The binder covers a strand and its flanking loops on an N-acetylmuramoyl-L-alanine amidase from Paenibacillaceae, a surface that offers aromatic side chains alongside exposed backbone. The binder is a nanobody, and both chains are numbered sequentially, without an antibody numbering scheme. All structures and binding outcomes here come from computation, not from experiment.

Target sequence: MKKQSGKRGAPMQIVGIILHHSICPCINGKGYDFFVTKDSTVLLSPERADPSFLHVCLEGDFSGGLPLKASQKEQLFVVQKLMGALSNRMGFNAGHIYPHTRTCPGEKFPWEELVISSPGGYH

Starting nanobody: QWQLVESGGGLVQAGGSLRLSCTASGRTGGYPYGGWYRQTAGNEREWVAFIYPPGEIEYADSVKGRFTISRDNAKNTVYLQMNSLKPEDTAVYYCARETPRYPGGGRKIYWGQGTPVTVSS

A model of the two together, with the target as the first chain:
Amino acid sequence: MKKQSGKRGAPMQIVGIILHHSICPCINGKGYDFFVTKDSTVLLSPERADPSFLHVCLEGDFSGGLPLKASQKEQLFVVQKLMGALSNRMGFNAGHIYPHTRTCPGEKFPWEELVISSPGGYH
Amino acid sequence: QWQLVESGGGLVQAGGSLRLSCTASGRTGGYPYGGWYRQTAGNEREWVAFIYPPGEIEYADSVKGRFTISRDNAKNTVYLQMNSLKPEDTAVYYCARETPRYPGGGRKIYWGQGTPVTVSS
Repeated sequence: MKKQSGKRGAPMQIVGIILHHSICPCINGKGYDFFVTKDSTVLLSPERADPSFLHVCLEGDFSGGLPLKASQKEQLFVVQKLMGALSNRMGFNAGHIYPHTRTCPGEKFPWEELVISSPGGYH
Repeated sequence: QWQLVESGGGLVQAGGSLRLSCTASGRTGGYPYGGWYRQTAGNEREWVAFIYPPGEIEYADSVKGRFTISRDNAKNTVYLQMNSLKPEDTAVYYCARETPRYPGGGRKIYWGQGTPVTVSS
């Protein structure tokens, strides 16, 4: 999938982001496009996992919901920046970020902490 | 916002099968993301089956192996195939779809009108 450059015609477009947390039993290093460490460093996967979604994994356990630790708040800030940058670059709606499963990134995940700009603007 | 149109359901003998459908309209390009809850009288809605955007599927233990959820992205429709039905499956089945909320984040759940299913012994 990832070796294509130039003329793909009207390819399957990235339609959004799938959010994970790292306690989910997923493929380490192969199930994510972006991994956000506890220190808020972004690591890139060498292989694309999904032709339709960009997968972003948060290191740690977000099952407990609010309140977030300071480091977790910084990780979510990085995710907000990724949402803006990737949506602009790939041409999908910035608000199209989705859970992996019912328990990943957790039923109590504080989605409202991810500030999502409207299609017409960003704050 | 989503408009959810449910179909299927009805009365069936134990051991029989039914297929429920839930078609979303009013928004284009949406992924069929959601599933089904069910509710008996006097009780809260209970989760039954969900299909997530990457294609991951989860079932409640009580229906695993008997119910199958699927989707048709082109029709923006989610299906629930219910086989080997038991009297305990009698409930009103509600289609549920989740979507990100704008601009403040969070999730919004849209509900269908509800589809009665009665399984007689």

## Design 1: Y102→G, G105→N

In the starting CDR3, Y102 rests against target N93, G95 and I116, while G105 grazes the region around target W111. Predicted affinity rises, and this design becomes the running best. The G102 backbone and N105 both hydrogen-bond to the target G95 backbone. Binder R101 gains a backbone bond with target I97, and binder P103 meets target V115. The loop may now lie better along the strand, though neither mutation can be credited alone.

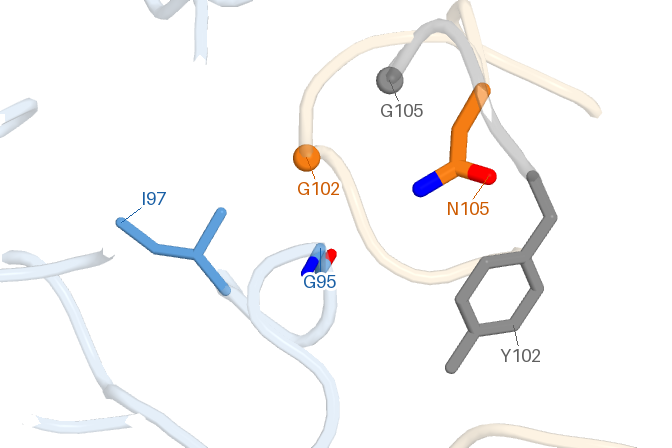
Y102→G and G105→N near target G95 and I97, with the old binder overlaid on the new pose (old side chains gray, new orange, target blue). Here and below, any dashes link polar atoms that lie close in one sampled model; a bond that most other predictions lack is treated as absent in the text.

## Design 2: P100→T, G104→R

CDR3 P100 lies against target H96 and Y98, whereas G104 has no stable partner. The pair is predicted to be very harmful and is discarded. T100 keeps target Y98 and bonds to the G95 backbone, and R104 reaches target Y122, but binder N105 loses its hydrogen bond. Losing proline's rigidity may outweigh the new contacts.

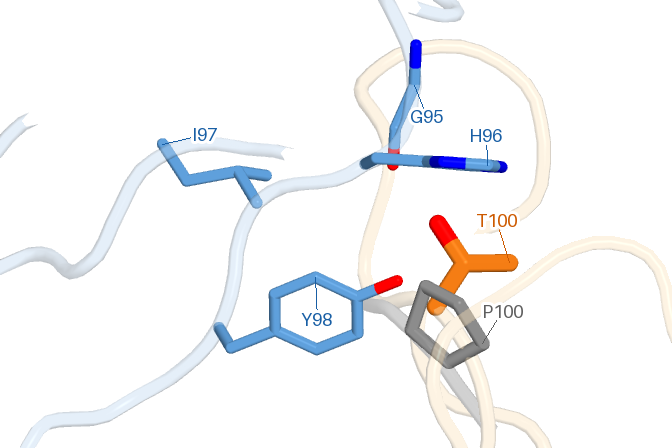
P100→T beside target G95, H96, I97 and Y98.

## Design 3: Y31→D, Y52→V

CDR1 Y31 contacts target F53 and Y98, bonding to the latter through its own backbone. CDR2 Y52 lies along target P99 to R102 and hydrogen-bonds to the R102 backbone. Predicted affinity falls sharply, leaving the running best in place. No reliable pose emerges, plausibly because neither short side chain replaces an aromatic ring.

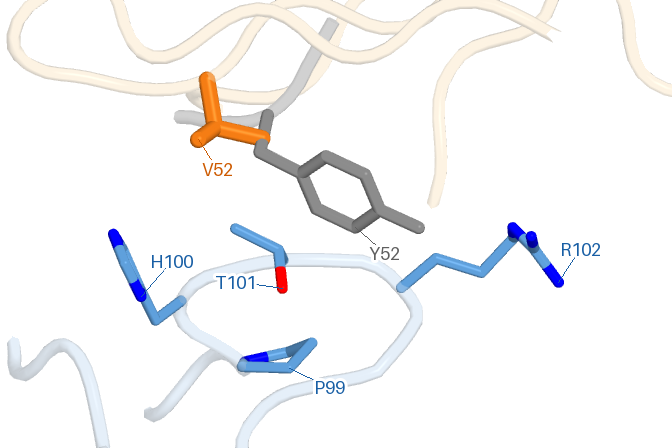
Y52→V beside target P99, H100, T101 and R102.

## Design 4: E56→D, P103→L

CDR2 E56 touches target H100 and T101, and CDR3 P103 sits against target M83 and L114 to I116. The mutations are predicted to be helpful, and both are carried forward. D56 hydrogen-bonds to target H100 and L103 rests on target G95, while binder N105 loses its bond there. The shorter acid may suit the histidine better, although its effect is not isolated.

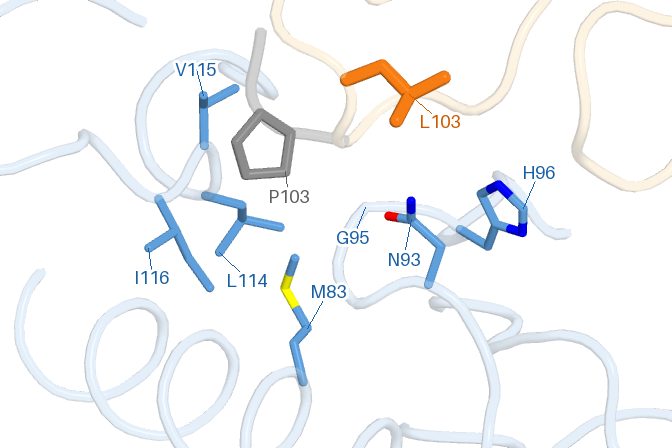
P103→L among target M83, G95, L114, V115 and I116.

## Design 5: Y31→F, Y52→A

Binder Y31 engages target F53 and Y98, and Y52 spans target P99 to R102. Replacing both is predicted to be strongly harmful, so design 4 stands. The pose shifts: F31 has no lasting contact, A52 only brushes target H100, and binder E58 loses its salt bridge to target R102. Contacts gained elsewhere do not compensate, suggesting that the tyrosines help set the orientation.

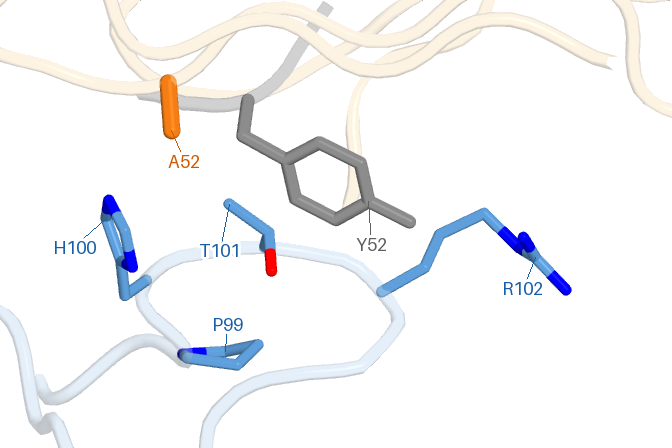
Y52→A with target P99 to R102.

## Design 6: G30→K, Y33→G

In CDR1, the G30 backbone bonds to target H96, and Y33 leans on target Y98. Predicted affinity falls steeply, and neither mutation is kept. Neither new residue holds a contact, and binder Y31 and Y52 lose hold of target F53 and P99, respectively. The altered loop probably unsettles its neighbours.

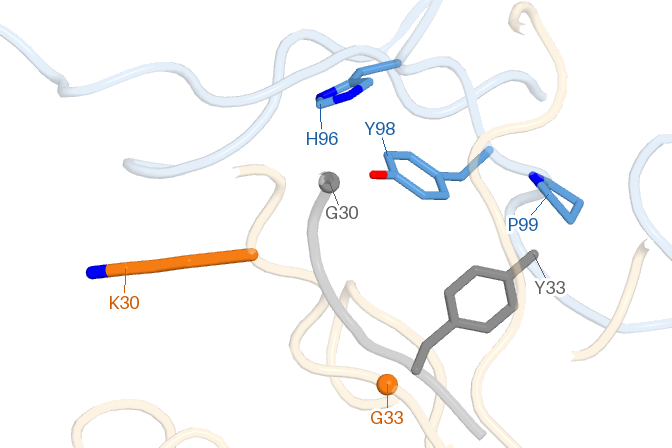
Y33→G and G30→K near target H96, Y98 and P99.

## Design 7: Y52→L, P100→T

Binder Y52 covers target P99 to R102, and binder P100 meets target H96 and Y98. This combination is predicted to be very harmful and is dropped. The nanobody cannot be placed with confidence. Leucine is hydrophobic but lacks tyrosine's flat ring and hydroxyl, and threonine may loosen CDR3.

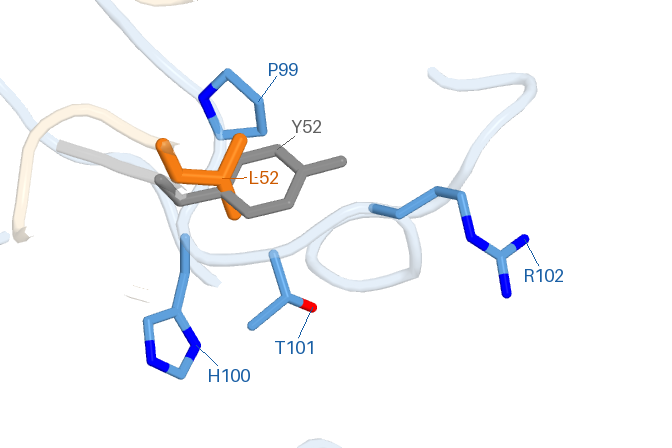
Y52→L alongside target P99 to R102.

## Design 8: G30→P, R101→D

Binder G30 bonds to target H96, while CDR3 R101 pairs backbones with target I97 and lies against P99 and W111. Predicted affinity falls far below the running best. P30 touches target V15 and H96, but D101 disengages, and binder G102 and L103 release target G95. Aspartate probably cannot reproduce arginine's long reach across these rings.

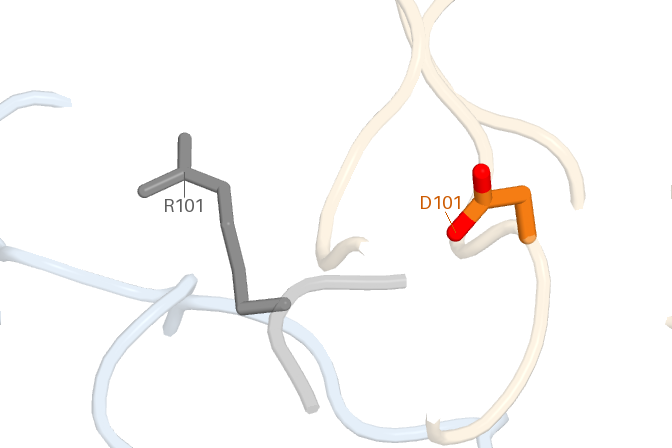
R101→D, with the old binder overlaid on the new pose and no target residue near enough to draw.

## Design 9: G30→K, Y52→D

Binder G30 supplies a backbone bond to target H96, and Y52 lines target P99 to R102. The mutations are predicted to be severely harmful and are set aside. The pose is too uncertain to interpret, though a small charged group seems a poor substitute for a packed ring.

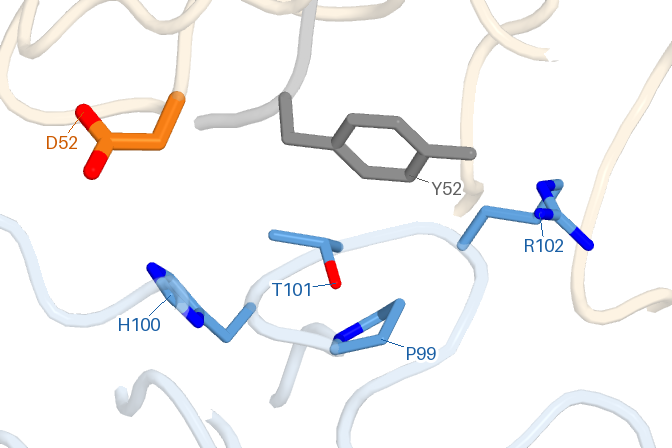
Y52→D next to target P99 to R102.

## Design 10: P100→R, G102→A

In CDR3, P100 contacts target H96 and Y98, and G102 pairs backbones with target G95. Predicted affinity falls greatly, and design 4 remains the running best. No dependable pose is found. Exchanging proline and glycine changes backbone preferences, which may pull the loop off the strand.

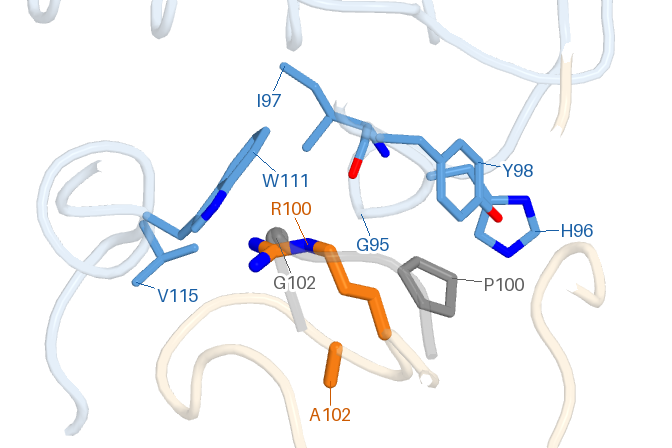
P100→R and G102→A near target G95 to Y98, W111 and V115.

## Design 11: G30→P, L103→S

Binder G30 hydrogen-bonds to target H96, and L103 covers target G95. Together the mutations are predicted to be highly harmful and are not retained. P30 meets target V15 without the H96 bond, S103 scarcely reaches target G95, and binder Y31 stops packing against target Y98. Both a constrained CDR1 and a smaller nonpolar surface could contribute.

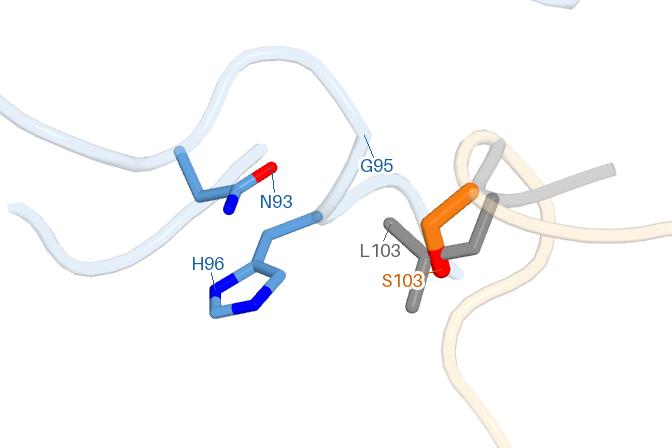
L103→S beside target N93, G95 and H96.

## Design 12: R101→Y, G102→A

Binder R101 and G102 pair with the backbones of target I97 and G95, and the arginine also contacts target P99 and W111. Predicted affinity falls sharply, so the running best is unchanged. Y101 preserves the arginine's contacts, but A102 touches target G95 without the backbone bond. That loss is a plausible cause, although a cost from the tyrosine cannot be excluded.

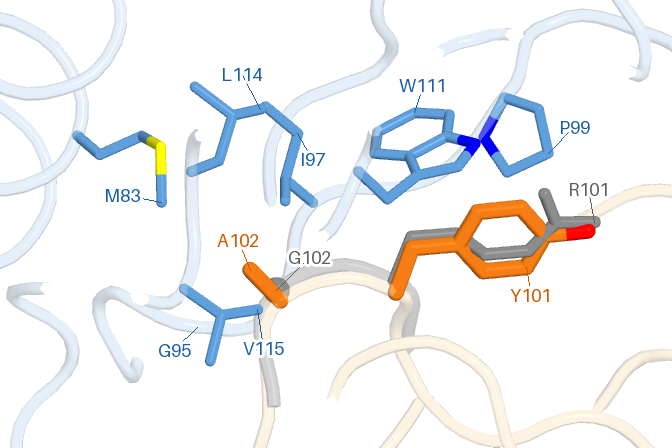
R101→Y and G102→A among target G95, I97, P99 and W111.

## Design 13: Y31→N, Y33→F

Both CDR1 tyrosines touch target Y98, and Y31 also meets target F53. The pair is predicted to be harmful and is left behind. N31 keeps only the backbone bond to target Y98, while F33 lies against target Y98 and P99. The missing ring at binder position 31 seems the likelier cost.

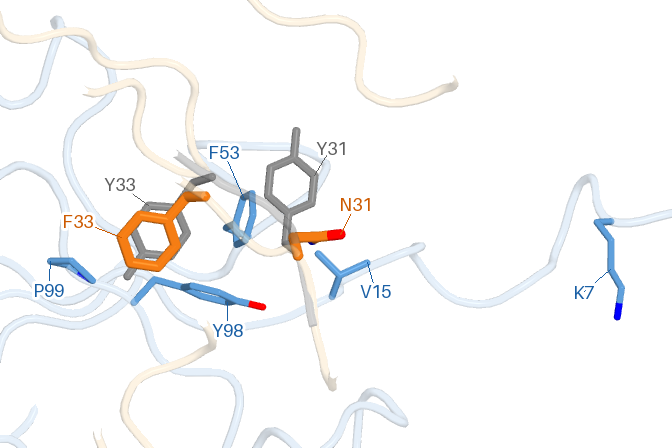
Y31→N and Y33→F near target F53, Y98 and P99.

## Design 14: G29→P, E58→Q

CDR1 G29 grazes target H96. CDR2 E58 hydrogen-bonds to target T101 and the R102 backbone, and forms a salt bridge with that arginine. Predicted affinity rises, making this the running best. P29 has no stable contact, Q58 keeps only the bond to the target R102 backbone, and binder P54 gains target F53. The contacts do not readily explain the gain, though proline may stiffen CDR1 usefully.

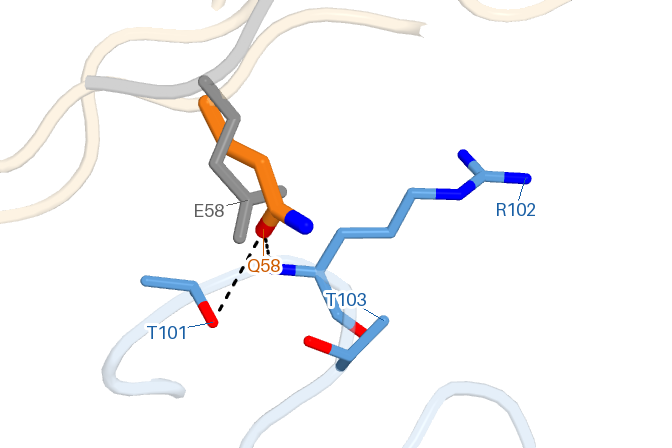
E58→Q beside target T101, R102 and T103.

## Design 15: Y52→D, P53→W

In CDR2, Y52 runs along target P99 to R102, and P53 nestles against target F53 and Y98. These mutations are predicted to be very harmful, and design 14 stands. No trustworthy pose results. Aspartate may leave a gap while tryptophan crowds the adjoining site.

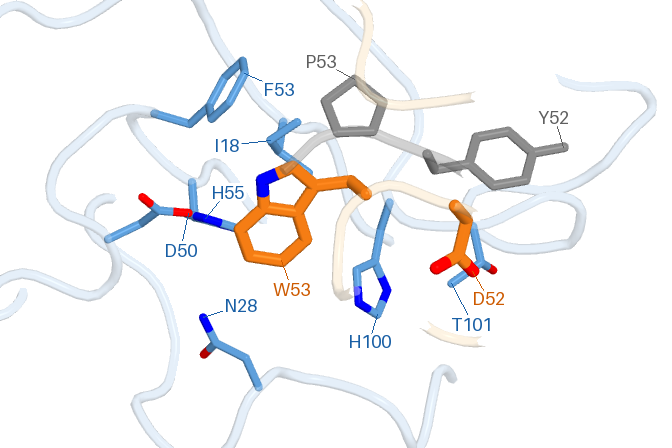
P53→W and Y52→D near target I18, F53, H100 and T101.

## Design 16: Q58→E, R101→G

Binder Q58 bonds to the target R102 backbone, and binder R101 engages target I97, P99 and W111. Predicted affinity falls steeply, and the pair is rejected. E58 regains target T101 but not the salt bridge. G101 keeps the backbone bond, while binder R107 moves onto target P99 and W111. Since earlier running bests carry E58, losing the R101 side chain is the more likely cause.

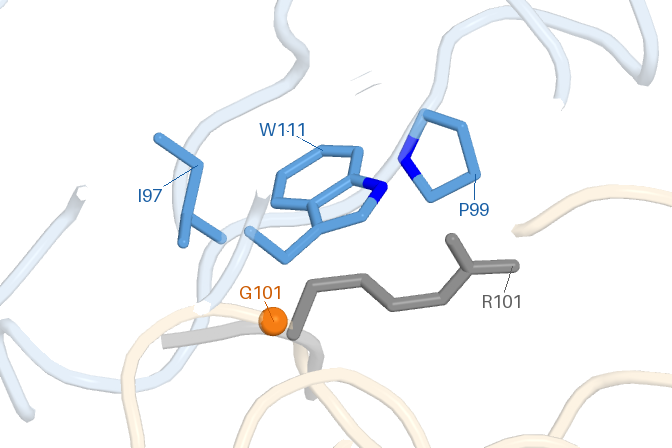
R101→G with target I97, P99 and W111.

## The resulting nanobody

Design 14 is the overall best, carrying G29→P, E56→D, E58→Q, Y102→G, P103→L and G105→N. Its interface is confidently modelled, and its predicted affinity is far above that of the start.

Final sequence: QWQLVESGGGLVQAGGSLRLSCTASGRTPGYPYGGWYRQTAGNEREWVAFIYPPGDIQYADSVKGRFTISRDNAKNTVYLQMNSLKPEDTAVYYCARETPRGLGNGRKIYWGQGTPVTVSS

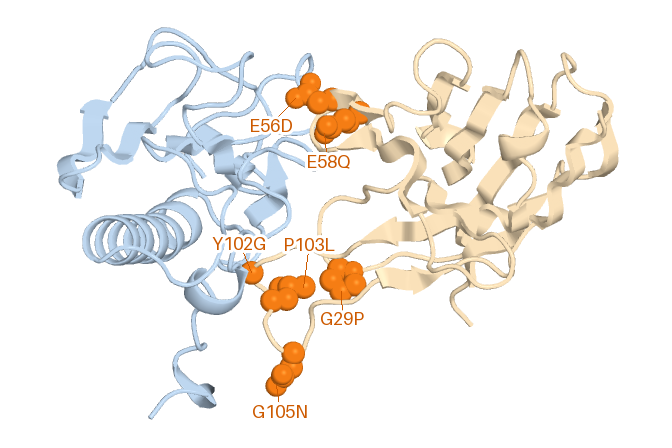
The final complex, with the target pale blue, the binder pale orange and side chains that differ from the start as orange spheres.

The predictions favor a CDR3 whose backbone pairs with target G95 and I97. That loop does best with proline at 100, a long arginine at 101 across target P99 and W111, glycine at 102 and nonpolar leucine at 103. They also favor rings at binder 31 and 33 and compact prolines at 53 and 54 around target F53 and Y98. Along target P99 to R102, the preferred binder residues are Y52, framework W47 and the hydrogen-bonding D56 and Q58, with no salt bridge required.

Because mutations come in pairs, these individual preferences remain inferences. The predictions disfavor designs that replace binder G30, Y52 or P100, strip the CDR1 rings, shorten R101, or add even a methyl group to G102.